Biochemist: The target is a DUF2314 domain-containing protein from Labrys, possibly a single domain of it, and the binder is a nanobody.

Target: MTRAFLFAATGLAFLGLSAASAETVTQKAGRDATFKAGDDDPAMKAAFAKAQESLPDFIDALDGKVAGASDFFVKVPIIQGTQTEYFWLNEVSHRGDRFTGKVNNRPELVGNVTFGQQLTFLRSRIRDWGYYRNGKLQGNFTTCALLAKEEPREAQELKDQIGLACEGDASPQ

Starting nanobody: QLQLVESGGGLVQAGGSMRLSCAASRNTQKITVGWHRQAPGKQRELVAKIEGERTDYADSVKGRFTISRDNTKNTVYLQMNSLKVEDTAVYYCAARIEIAGFEYWGQGTQVTVSS

Modelled complex:
């Protein structure tokens, strides 16, 4: 008479949004590029360092000390178990070293955040940043590092489309 | 900065058609542009996307919706035919830089399908 109540297979929560699976390939490719270039890539480590060293410039802009600055973003890692996934957050604010931002990517690896979720994190978690000024994208050191590995013509077209100039680029001014 | 503005939403009868427009402030030929939708109480979902000449659709809209691009107007369209009540949602245009995972989003346009 010992029916195993071990229907712990309620993990039949298959991908509840599997109907949207077509989009996963493209998001996975973009996320995979960032993920693969993480801690082991010298160019990406240099980009993280540049972002961290220049974070006071971002904070000045966020605090309204840079005329024309708008559309503030930060990149942070989210960890679940052994998985790490990087997210761009928008609607950024802070009080001292405590930051708040809203998840602006759909998760593809981790399950502990959702698109549009507001997160609170310490300044030390910020791995990259960006904002626009006069149509020109500031920061985005990790984006520059990733684009340096792509075909130069295609990379330049993307930089032009988003207003990004990277260190070492010709500056037409 | 890249800005996206959706238009063309509104009220339509079931079985009807509607075309949404996503006007971009810059050329989008080299980036992925997609239409997403969010119904009340549900997660935002991809409906259709276009990258270069390649298109892709969610199963729920395949055969009824068509995404297209007009490069001369920097505009991406979503033609929606044979509309159903379950297509009611706010529709968002998004542009995605695949290599970096960076995304730009419009403010959305409401589509309401009534019986």
């Amino acid at each position: 008479m010992t029916r195993a109540f071990l229907f712990a297979a309620t993990g039949l929560a298959f991908l509840g949004l599997s109907a949207a699976s077509a989009e996963t390939v493209t998001q996975k490719a973009g996320r995979d590029a960032t993920f693969k270039a993480g801690d082991d890539d010298p160019a990406m480590k240099a980009a993280f360092a540049k972002a961290q060293e220049s974070l006071p410039d971002f904070i000045d802009a966020l605090d309204g000390k840079v005329a024309g600055a708008s559309d503030f973003f930060v990149k942070v890692p989210i960890i679940q178990g052994t998985q790490t996934e990087y997210f761009w957050l928008n609607e950024v604010s802070h009080r001292g070293d405590r930051f708040t931002g809203k998840v602006n990517n759909r998760p593809e690896l981790v399950g502990n955040v959702t698109f549009g979720q507001q997160l609170t994190f310490l300044r030390s978690r910020i791995r990259d940043w960006g904002y626009y000024r006069n149509g020109k994208l500031q920061g985005n050191f990790t984006t520059c590092a990733l684009l340096a590995k792509e075909e130069p013509r295609e990379a330049q077209e993307l930089k032009d489309q988003i207003g990004l100039a990277c260190e070492g680029d010709a500056s037409p001014q | 900065q890249l800005q996206l503005v959706e238009s063309g939403g509104g009220l339509v009868q079931a079985g009807g058609s509607m075309r949404l427009s996503c006007a971009a402030s810059r050329n989008t030929q080299k980036i992925t542009v997609g239409w997403h939708r969010q119904a009340p109480g549900k997660q935002r979902e991809l409906v259709a996307k276009i990258e270069g000449e390649r298109t892709d659709y969610a199963d729920s809209v395949k055969g009824r919706f068509t995404i297209s691009r007009d490069n001369t107007k920097n505009t991406v369209y979503l033609q929606m035919n044979s509309l159903k009540v379950e297509d009611t949602a706010v529709y968002y245009c998004a542009a995605r830089i695949e290599i970096a995972g960076f995304e730009y989003w419009g403010q959305g346009t409401q589509v309401t399908v009534s019986s």

Where is the site?

Structural biologist: It spans target strands carrying F73, W88 and Y132, helices carrying L146, L147 and Q161, and the N104–N105 loop. Numbering is sequential along each chain, not an antibody scheme. All structures and outcomes here come from computed predictions, not measurements.

Biochemist: Is the nanobody a worse binder after E98Q, in CDR3?

Structural biologist: No, predicted binding is about the same. Glutamate grazes target T26 and A29. In a shifted pose, glutamine meets target R31 and D32 and hydrogen-bonds to N105 and, backbone to backbone, A29. Binder F102 loses target F73, perhaps offsetting that. The start remains the working design.

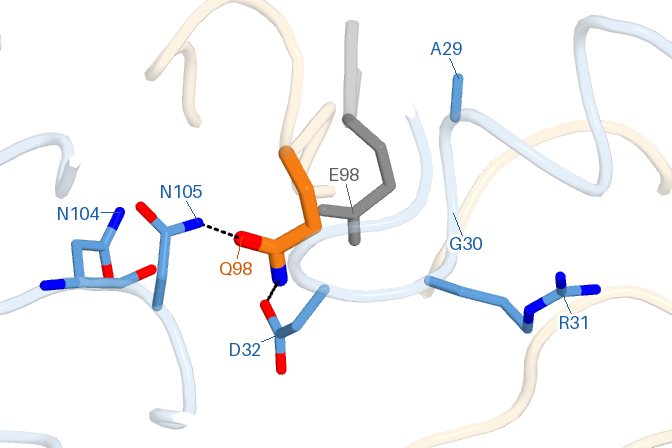
E98Q near target A29, R31, D32 and N105, with the old side chain gray, the new orange and target residues blue. Only one of the repeated predictions is pictured each time, with dashes for its possible hydrogen bonds; the text counts only contacts that most of the models share.

Biochemist: Would K49S, in CDR2, tighten or loosen the grip?

Structural biologist: Likely neither, as modelled, so K49 stays. Neither side chain touches the target consistently. The pose moves, and binder K30 trades its salt bridge with target E157 for one with E154.

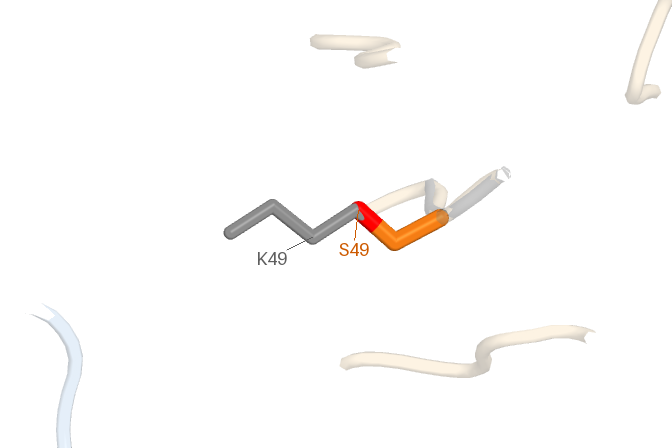
K49S, with no target residue close enough to draw.

Biochemist: Does the K30N+I99T mutant bind more tightly?

Structural biologist: No, predicted binding is far weaker. In CDR1, K30 lies against target Q161 and pairs with E157; in CDR3, I99 rests on target L146, L147 and E150. The mutant cannot be placed reliably. Losing either the charge or the hydrophobic surface could be responsible.

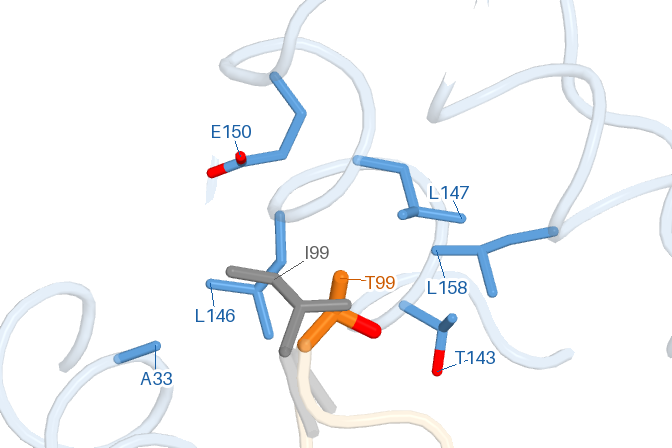
I99T overlaid on the earlier pose, near target L146, L147 and E150.

Biochemist: Is binding worse after R96F, in CDR3?

Structural biologist: Probably, the prediction suggests. Arginine only brushes target N105, and the mutant's pose is uncertain, so the contacts offer little explanation.

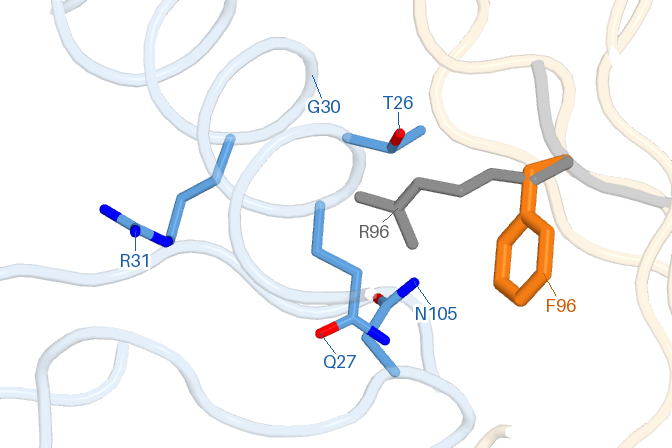
R96F overlaid on the earlier pose, near target R31 and N105.

Biochemist: Would I99L tighten or loosen the hold?

Structural biologist: It is predicted to loosen it, leaving no dependable pose. Leucine is similarly greasy but branches farther from the backbone, so the fit against target L146 and L147 may depend on isoleucine's shape.

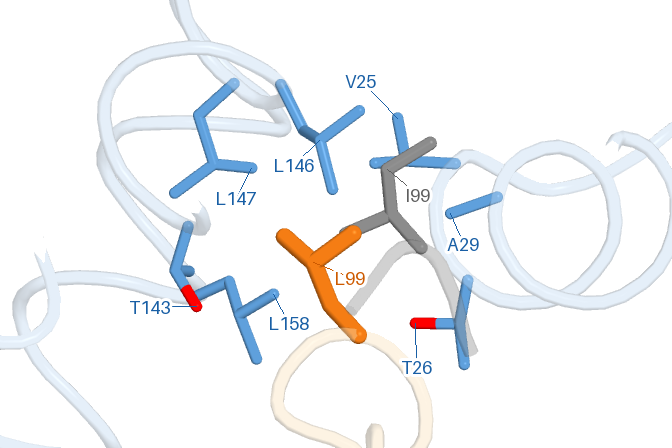
I99L beside target T143, L146, L147 and L158.

Biochemist: Does R96Y+I99Y bind more tightly than the working design?

Structural biologist: No, computed binding is much weaker, and the placement is unresolved. Tyrosine at 99 may crowd the target helix that isoleucine rests on, but position 96 also loses its charge, and the effects cannot be separated.

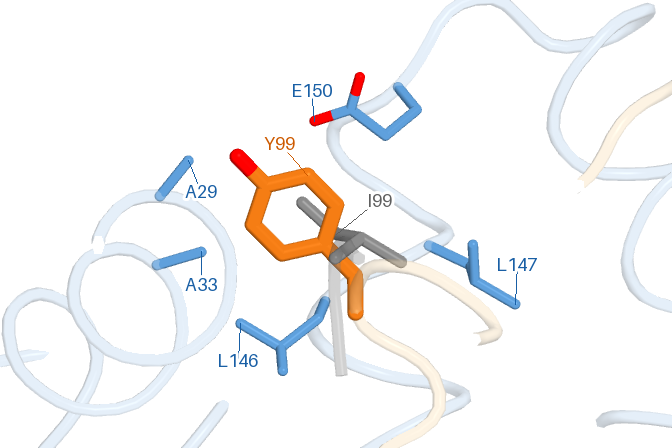
I99Y overlaid on the earlier pose, near target L146, L147 and E150.

Biochemist: Is it a worse binder after A100P, in CDR3?

Structural biologist: Yes, it is expected to bind worse. Alanine sits against target T143, while the mutant has no clear pose. Proline restricts the backbone and removes an amide hydrogen, which may distort the loop.

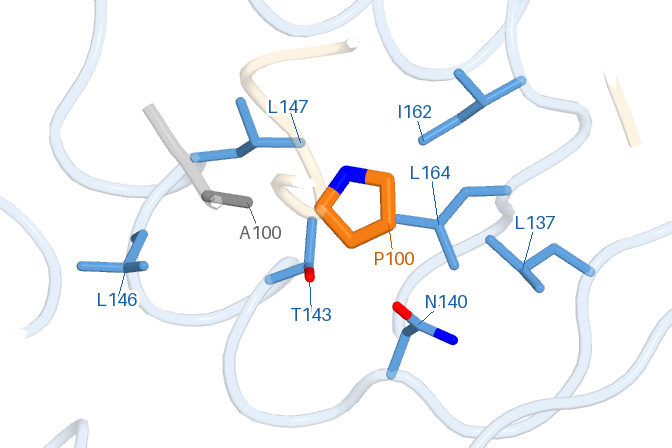
A100P overlaid on the earlier pose, near target N140 and T143.

Biochemist: Would nearby I97Y tighten or loosen the grip?

Structural biologist: Loosen it, by prediction. Isoleucine makes a hydrophobic contact with target I162. A larger, more polar ring may not fit there, though the new contacts are uncertain.

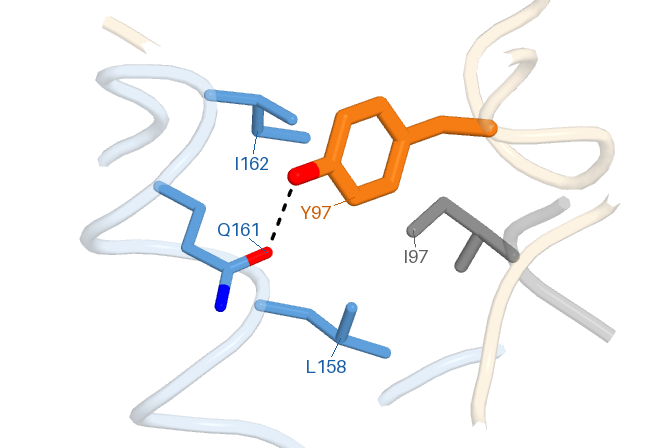
I97Y beside target L158, Q161 and I162.

Biochemist: Does the R96E mutant bind more tightly?

Structural biologist: No, modelled binding is weaker, with no trustworthy pose. Alongside R96F, this hints that arginine's charge or reach matters, although its faint contact with target N105 doesn't show why.

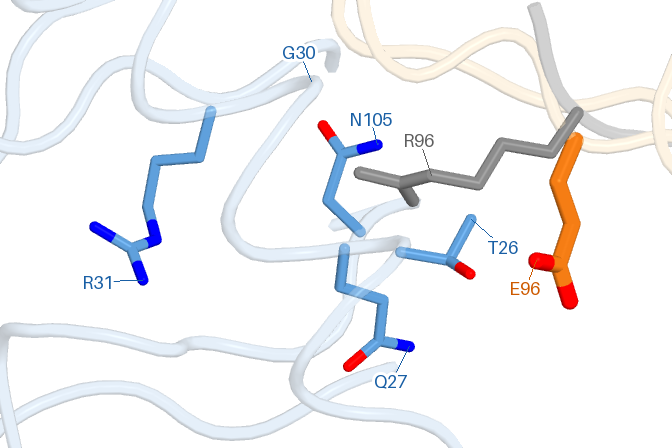
R96E overlaid on the earlier pose, near target R31 and N105.

Biochemist: Is binding worse after T32H, in CDR1?

Structural biologist: Yes, it is predicted to be worse. Threonine has no lasting target contact and the mutant's position is unclear, so the contacts leave this unexplained.

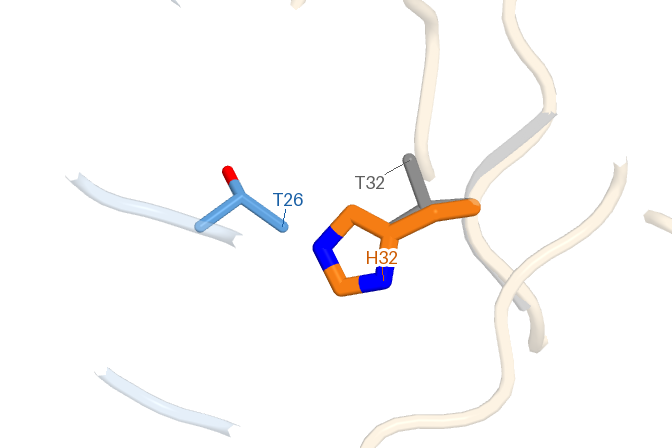
T32H overlaid on the earlier pose, near target T26.

Biochemist: Would F102N, in CDR3, tighten or loosen the hold?

Structural biologist: The computed hold loosens. Phenylalanine lies against target F73 and W88, and small, polar asparagine presumably covers those rings poorly, though its placement is unreliable. The working design is still the start.

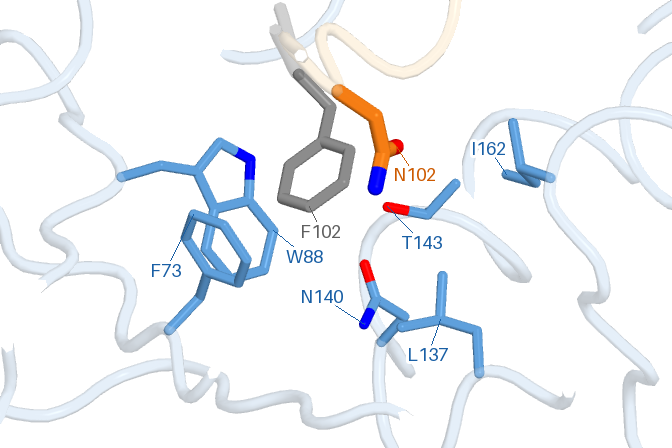
F102N overlaid on the earlier pose, near target F73 and W88.

Biochemist: Does E103D, next along the loop, bind more tightly?

Structural biologist: Yes, predicted binding is tighter. Both residues hydrogen-bond to target N105 and, through their backbone, N104. As the pose shifts, binder I97 gains target L158, binder F102 meets target N104, and framework W105 hydrogen-bonds to that residue's backbone. The shorter side chain may draw the loop closer. This becomes the working design.

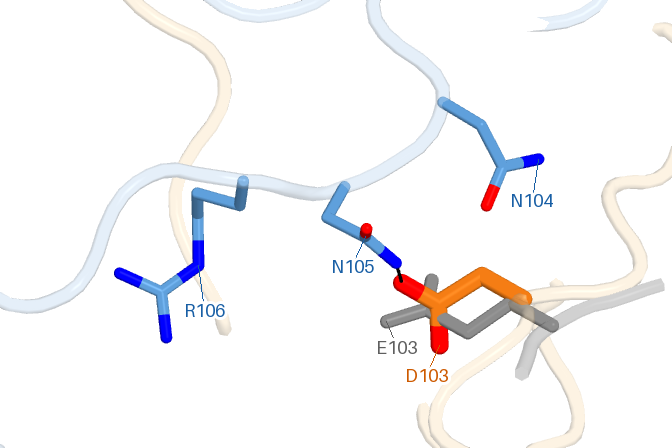
E103D beside target N104, N105 and R106.

Biochemist: Is that design a worse binder after F102H?

Structural biologist: Yes, as modelled, so the swap is dropped. Histidine keeps target F73 but exchanges W88 and N104 for D71 and Y132, and binder K30 loses its salt bridge to target E157. Like asparagine, histidine may be too polar for the aromatic patch.

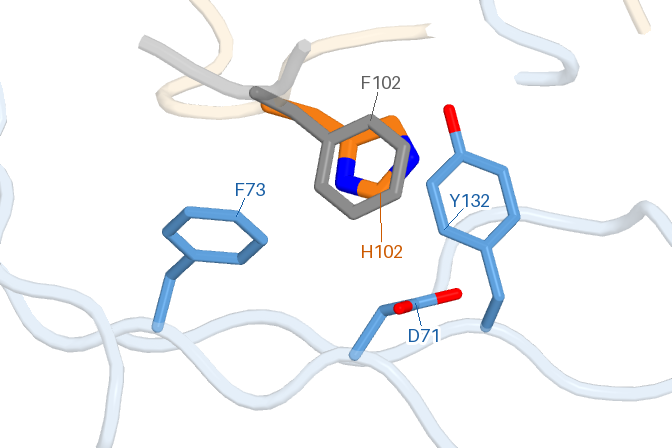
F102H near target D71, F73 and Y132, with the old binder overlaid on the new pose.

Biochemist: Would I31L, in CDR1, tighten or loosen the grip?

Structural biologist: It is predicted to tighten it greatly, and joins E103D in the working design. Isoleucine skims target Q161; leucine skims L158 too. The pose adjusts, with binder K30 settling against target E157 and binder F102 leaving target N104. These small changes don't readily explain so large a gain.

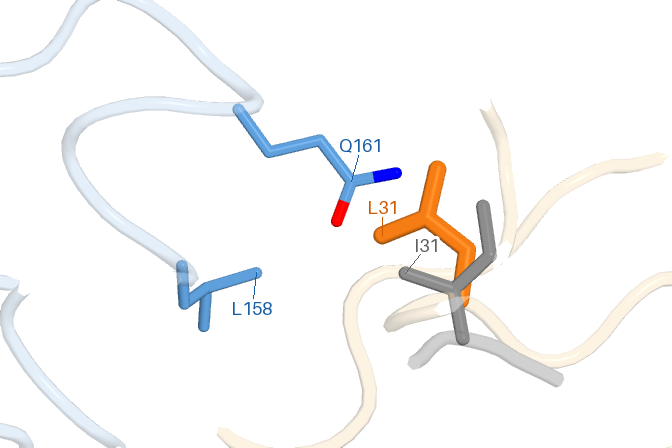
I31L beside target L158 and Q161.

Biochemist: Does Q29S+F102L bind more tightly than that?

Structural biologist: Yes, computed binding is tighter, and both swaps are kept. In CDR1, Q29 hardly reaches target Q161, whereas serine hydrogen-bonds to it through both backbone and side chain. Leucine preserves the contacts with target F73 and W88, suggesting that a hydrophobic side chain can serve without a ring. Binder R26 also moves its hydrogen bonding from the backbone of target Q161 to those of G135 and D160. Neither swap can be credited alone.

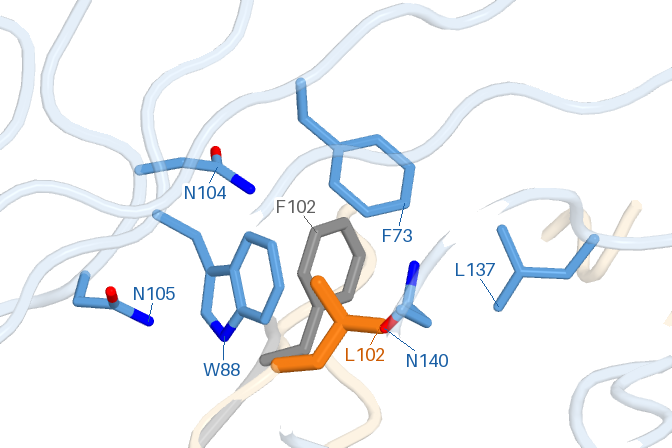
F102L beside target F73, W88 and L137.

Biochemist: Which design is best overall?

Structural biologist: Q29S+I31L+F102L+E103D, which has a confidently modelled interface and is predicted to bind far better than the start.

Its sequence: QLQLVESGGGLVQAGGSMRLSCAASRNTSKLTVGWHRQAPGKQRELVAKIEGERTDYADSVKGRFTISRDNTKNTVYLQMNSLKVEDTAVYYCAARIEIAGLDYWGQGTQVTVSS

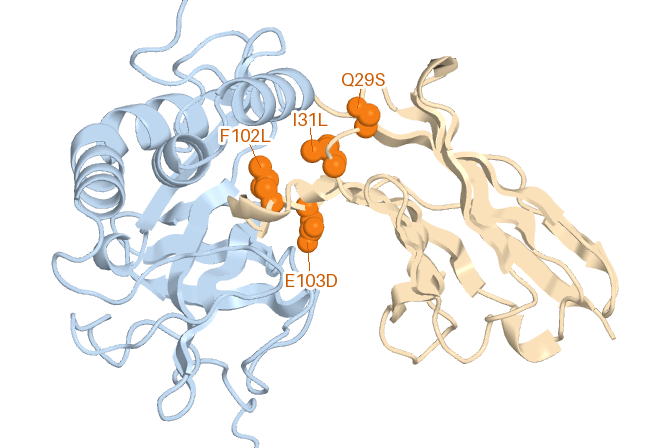
The whole final complex, with the target pale blue, the binder pale orange and side chains that differ from the start as orange spheres.

Biochemist: What does this target want from a binder?

Structural biologist: The predictions favor a hydrophobic, closely fitted CDR3: I97 by target L158, I99 on target L146 and L147, small A100 on target T143, and leucine or phenylalanine at 102 over target F73 and W88. Beside them, short, acidic D103 bonds to the target's N104–N105 loop, and binder Y104 contacts target Y132 and I162. Arginine is preferred at 96, where it pairs with target E108 in the final design.

In CDR1, they favor leucine at 31, with S29 hydrogen-bonding to target Q161 and positive K30 facing target E154 and E157.

They argue against polar residues at binder position 102, tyrosine at 97, proline at 100, histidine at 32, reversing the charge at 96, and reshaping I99, even to leucine.